User: This is a PilZ domain protein from Desulfuromonadia: MADKRRIKRLRKRLSVKFGLLQTDRIAFTEDISHHGLFIKTANVASPGSDVKVDLAIDETTLVRMEARVMWAKKVPANMLRLVKKSGMGVRIIRILDGEDAFNALCRELDRY

And this is a 64-residue minibinder designed against it: EDLIERIARRLREVPAEDIEKFAAWAFDELQELARRNPDLDTDTAQRIADRILELLAEYERENQ

A model of the two together, with the target as the first chain:
Amino acid sequence: MADKRRIKRLRKRLSVKFGLLQTDRIAFTEDISHHGLFIKTANVASPGSDVKVDLAIDETTLVRMEARVMWAKKVPANMLRLVKKSGMGVRIIRILDGEDAFNALCRELDRY
Amino acid sequence: EDLIERIARRLREVPAEDIEKFAAWAFDELQELARRNPDLDTDTAQRIADRILELLAEYERENQ
């Protein structure tokens, strides 16, 4: 464990769909903030790419956004304890739909 | 000053049973760095991510 007080982290696992041209890849988030997400997937996009992301807040609420891949974590298979941790950190460029729901989610996470 | 130096220093003290939590912490720190620094470019962020993976791979080899 780090010896510093934990930096506040907004951990939330939600279902997402993402892709470069269309949102055809299924994954889950691990972290969510007002400005970015970490998407846990073995199918990472290249850093610098812009991806479309559909974030399912619940069964009836979808947030649609465009984001940029800032970095990708491809864990080699020979690091078995870590292999499930592949994914990519993305920065949100703009929210196309569902912005109020997304902002409410982020404020709810900030309270805890 | 940097995230990599802090990670490398802390990694020396991490027990093998904690490596998954430590790795999660390290990449959370990178995500926070990117959030706090809008000017951080993707090449730099990816180099940091790659260095974290290199350190973890070295740790795994030494702690077989």

Where do they meet?

Expert: The binder's second and third helices lie across target strands bearing M70, W71 and R91, flanked by an arginine-rich stretch around R9 and a short helix carrying M79 and L82. All structures and outcomes here come from computation, not measurement, and real binding may differ.

User: Is predicted binding diminished by A34→V in the binder?

Expert: No, it is enhanced. This helix 2 position keeps its backbone hydrogen bond to target R91, and valine also reaches target M70, probably adding hydrophobic packing. This candidate becomes the parent, the design that further swaps build on.

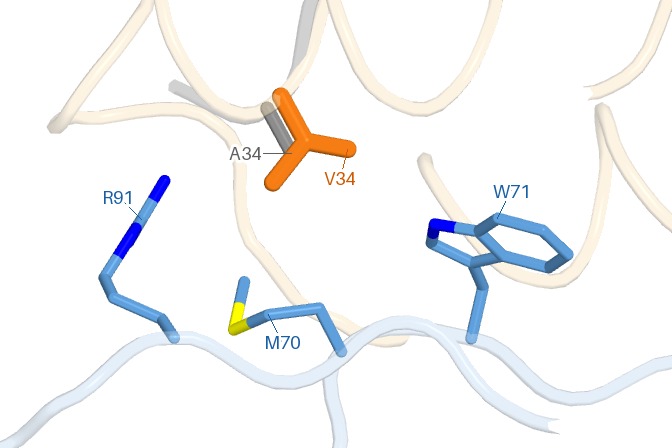
A34→V near target M70, W71 and R91, with the old side chain gray, the new orange and the target blue. Each close-up shows one of several predicted models, with close polar atoms joined by dashes; a bond that most other predictions lack is treated as absent in the text.

User: Which way does E60→H move predicted binding?

Expert: Neither way, so the parent stays. In helix 3, glutamate rests against target M79. Histidine instead touches L82 and hydrogen-bonds to R81 and the N78 backbone, apparently an even trade.

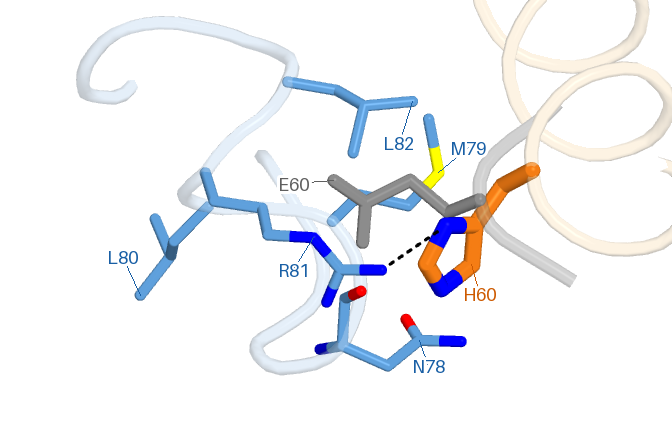
E60→H beside target N78 through L82.

User: Is the R35→N candidate predicted to bind more strongly?

Expert: Yes, and it becomes the parent. The helix 2 arginine lies against target I7 and H35, whereas asparagine hydrogen-bonds to target S33. Binder Q31 gains a hydrogen bond to the target's V90 backbone, and the backbone bond to R91 passes from binder V34 to L40. Despite some lost packing, a short, neutral side chain may suit this positively charged neighborhood.

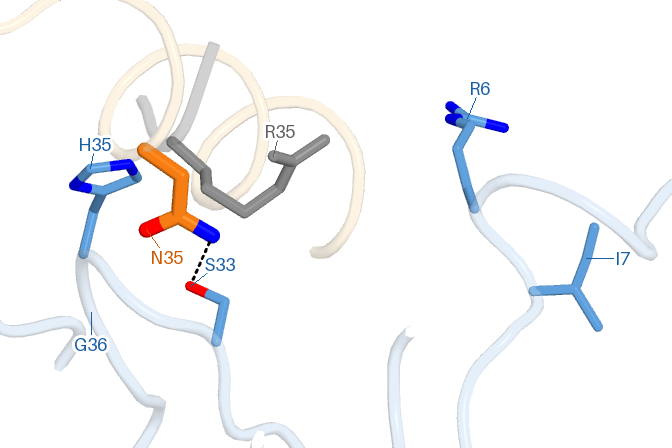
R35→N near target I7, S33 and H35.

User: Does N37→D/T42→A compromise predicted binding?

Expert: No, it improves it, and both swaps carry forward. Loop position 37 keeps its backbone hydrogen bond to target R91, whose charge may favor aspartate. In helix 3, alanine retains contact with target M70 but trades G48 and R68 for P47. Neither swap can be credited separately.

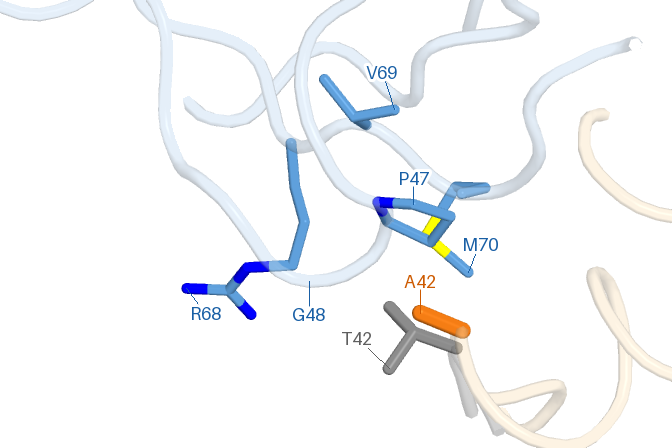
T42→A near target P47, G48, R68 and M70.

User: How would the binder fare with V34→Y?

Expert: Likely far worse than the parent. Tyrosine touches target W71 as well as M70 and restores the backbone bond to R91, but the hydrogen bonds from binder Q31 to V90, N35 to S33 and L40 to R91 disappear. The ring seems too bulky to leave its neighbors in place.

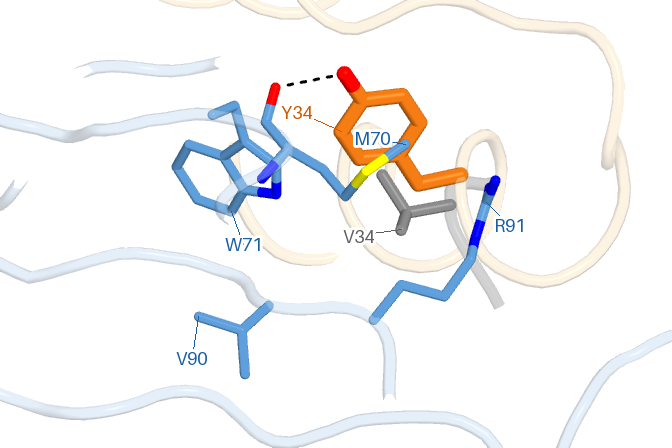
V34→Y near target M70, W71, V90 and R91.

User: Assume I19→H is introduced. Is binding predicted to drop?

Expert: Yes. The helix 2 isoleucine nestles against target L82, which histidine only grazes. A polar ring is probably a poorer partner for leucine.

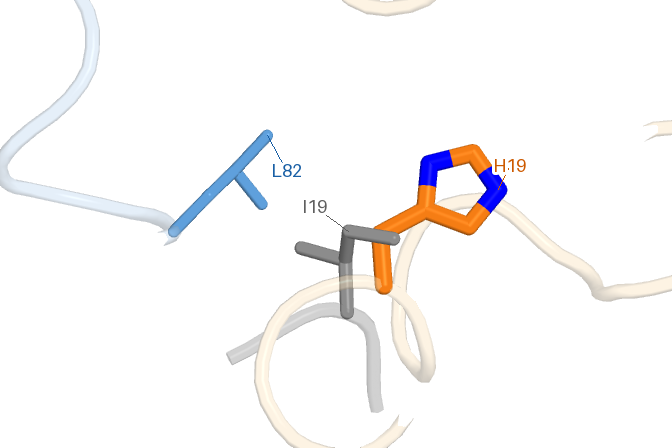
I19→H beside target L82.

User: Is predicted binding diminished with I19→T/A23→I?

Expert: Yes, greatly. In helix 2, threonine still touches target L82, and isoleucine presses on L82 and V83, which alanine hardly reaches. Binder E20 loses target K84. Crowding at 23 or a smaller hydrophobic surface at 19 could be responsible, but the pair cannot tell us which.

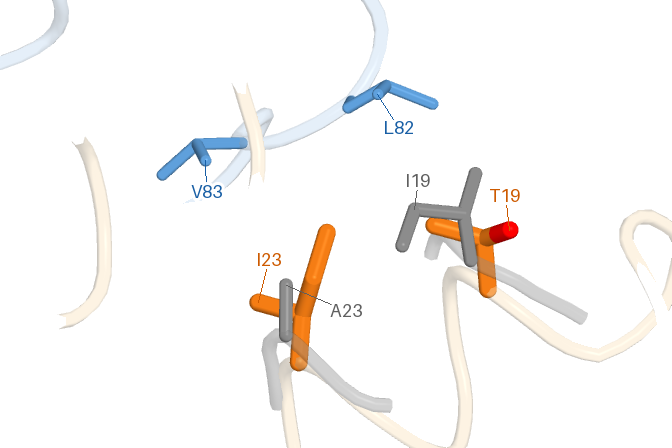
I19→T/A23→I beside target L82 and V83.

User: In which direction does A42→S shift predicted binding?

Expert: It stays level, and alanine remains. Both side chains sit against target P47 and M70, and serine's hydroxyl finds no hydrogen bond partner on the target.

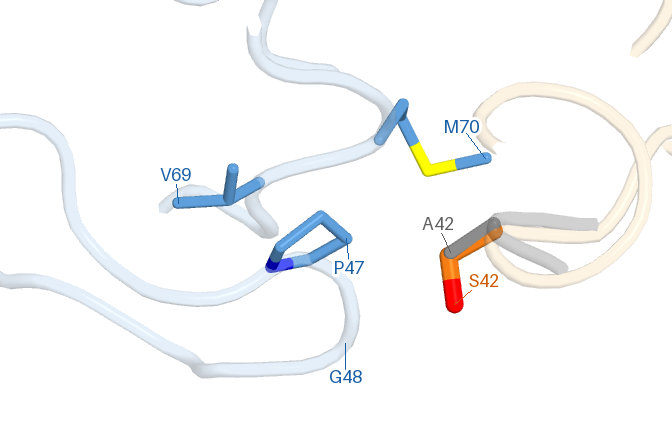
A42→S near target P47 and M70.

User: Does A57→L make a stronger predicted binder?

Expert: No, it binds about as well, so the parent stands. Alanine in helix 3 already touches target M79, and the larger leucine reaches nothing new.

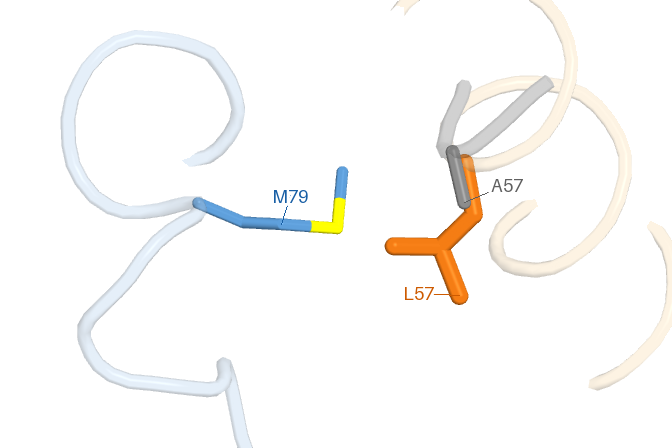
A57→L beside target M79.

User: Does D28→K/Q46→E compromise predicted binding?

Expert: Yes, severely, and the model finds no reliable placement for the binder. In the parent, D28 in helix 2 forms a salt bridge with target R11, though it also lies near target D31. Q46 in helix 3 touches target P47 and hydrogen-bonds to the A72 backbone. Lysine could repel the arginines, and glutamate lacks glutamine's hydrogen bond donor, so either swap could contribute.

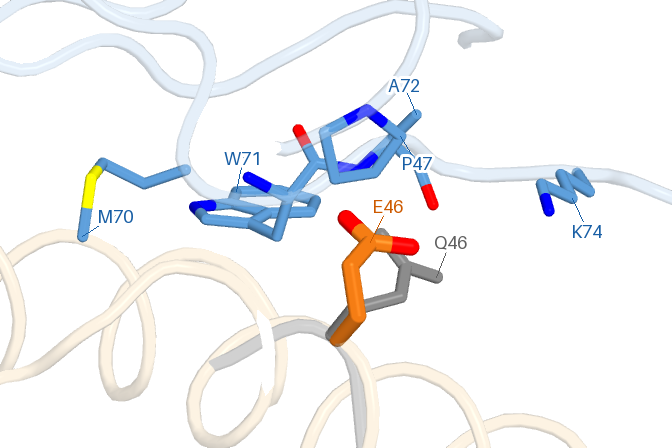
Q46→E, overlaid on the parent's pose, near target P47, W71 and A72.

User: How would a D41→V candidate compare?

Expert: Likely far worse. The loop aspartate only brushes target M70, and valine has no lasting target contact. Yet the binder shifts, with its F27 leaving target W71 and its I19 leaving L82. The contacts at 41 don't explain this. Aspartate may stabilize the start of helix 3, a common role for it.

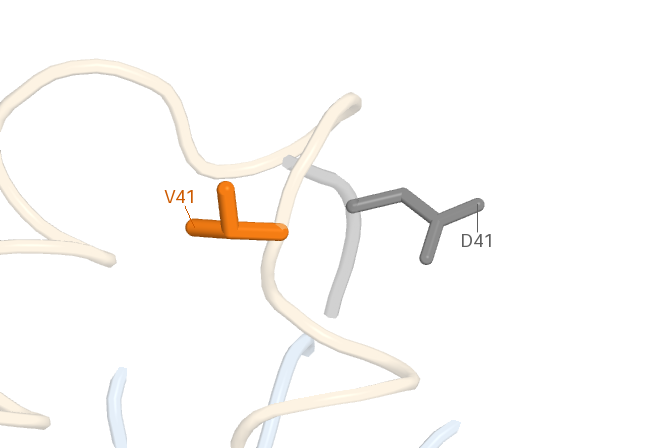
D41→V, with the parent overlaid on the new pose and no target residue close enough to draw.

User: With E32→Q, is binding predicted to drop?

Expert: No, it is predicted to hold, and the parent is unchanged. The helix 2 glutamate forms salt bridges with target R6 and R9, while glutamine just skims R9. Those bridges appear dispensable, perhaps because they are exposed to water.

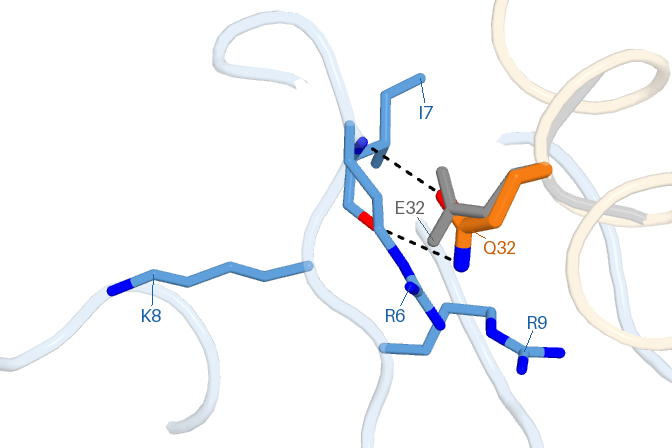
E32→Q near target R6 and R9.

User: Is predicted binding diminished by E20→N?

Expert: No, it is about the same, and glutamate stays. This helix 2 position gives up contact with target K84 for contact with L82 and a hydrogen bond to the R81 backbone, seemingly of similar worth.

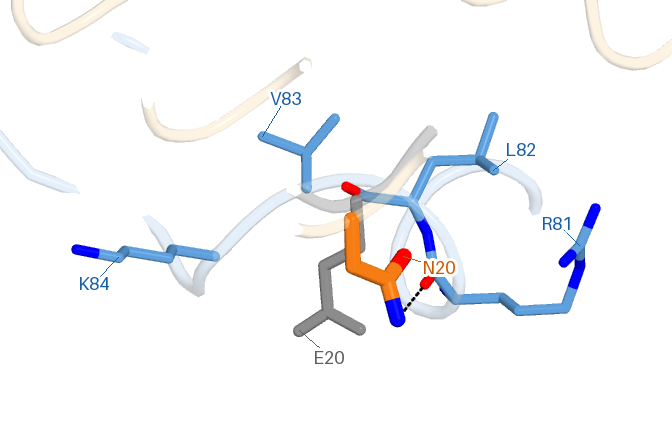
E20→N near target R81, L82 and K84.

User: Which way does predicted binding go with L53→M?

Expert: Upward, making this the parent. Leucine in helix 3 scarcely reaches target K74, M79 and V83. Methionine settles against M79 and V83, probably because its longer, flexible side chain spans the gap.

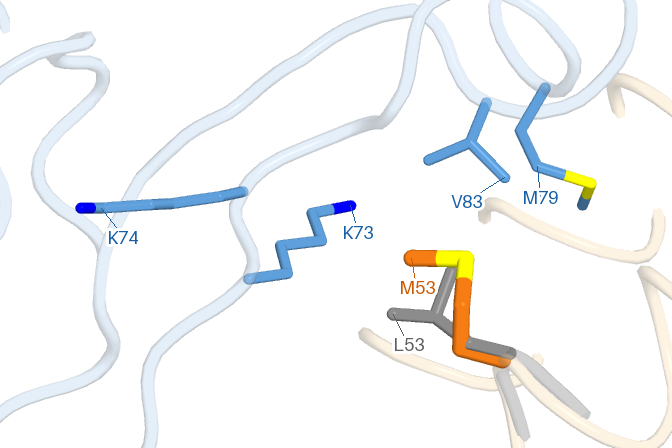
L53→M near target K74, M79 and V83.

User: Is I19→L/E32→R predicted to bind more strongly?

Expert: No, more weakly. Leucine keeps the contact with target L82, while arginine loses the packing and salt bridge with target R9. Since glutamine is tolerated at 32, charge repulsion is a likelier cause than the missing bridge, though leucine's different shape may also matter.

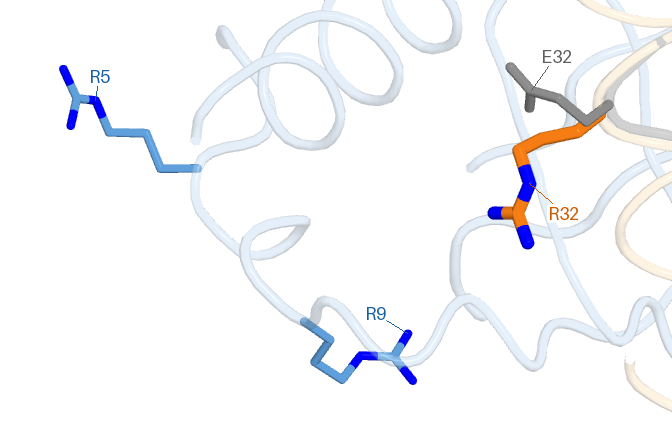
E32→R near target R5 and R9.

User: Does Y59→A/E60→Q compromise predicted binding?

Expert: Yes. In helix 3, alanine loses tyrosine's faint contact with target L82. Glutamine still touches L82 but exchanges the salt bridge with target R81 for a hydrogen bond to the N78 backbone. Histidine is tolerated at 60 in an earlier parent, so losing tyrosine may matter, but neither swap is isolated.

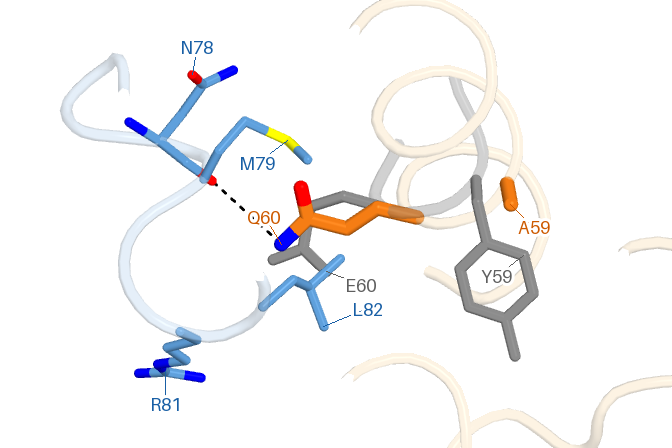
Y59→A/E60→Q near target N78, R81 and L82.

User: Which design comes out best overall?

Expert: The one carrying A34→V/R35→N/N37→D/T42→A/L53→M. It is predicted to bind far better than the starting design, with a confidently modelled interface.

Its sequence is: EDLIERIARRLREVPAEDIEKFAAWAFDELQELVNRDPDLDADTAQRIADRIMELLAEYERENQ

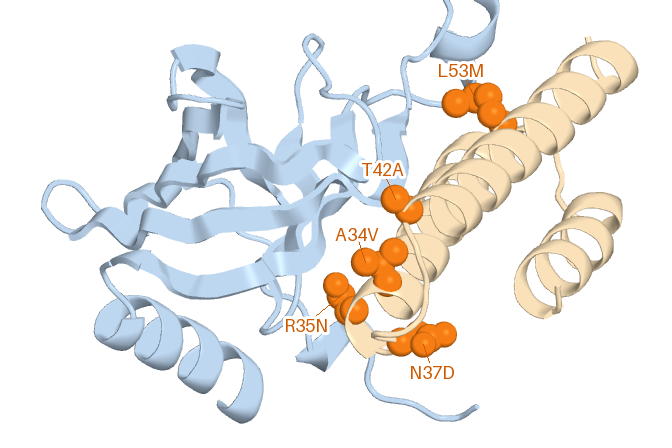
The final complex, with the target pale blue, the binder pale orange and the changed side chains as orange spheres.

User: So what does this target want from a binder?

Expert: The predictions favor well-fitted hydrophobic side chains: binder V34 against target M70, M53 against M79 and V83, and I19 against L82. A small residue, alanine or serine, suits position 42. Binder F27, L30 and A49 cover target W71, though they are never varied.

Around that core, the favored design has binder Q31, N35 and Q46 hydrogen-bonding to the target's strands, and the backbone of loop residues 37, 38 and 40 holding target R91. Binder D28 and E32 face the target's arginines, although 32 can be neutral. Positions 20, 57 and 60 also allow some variation.

The predictions argue against a bulky ring at 34, histidine at 19 and valine in place of D41. Positive charge at 28 or 32 also looks unfavorable, though that evidence comes only from paired swaps.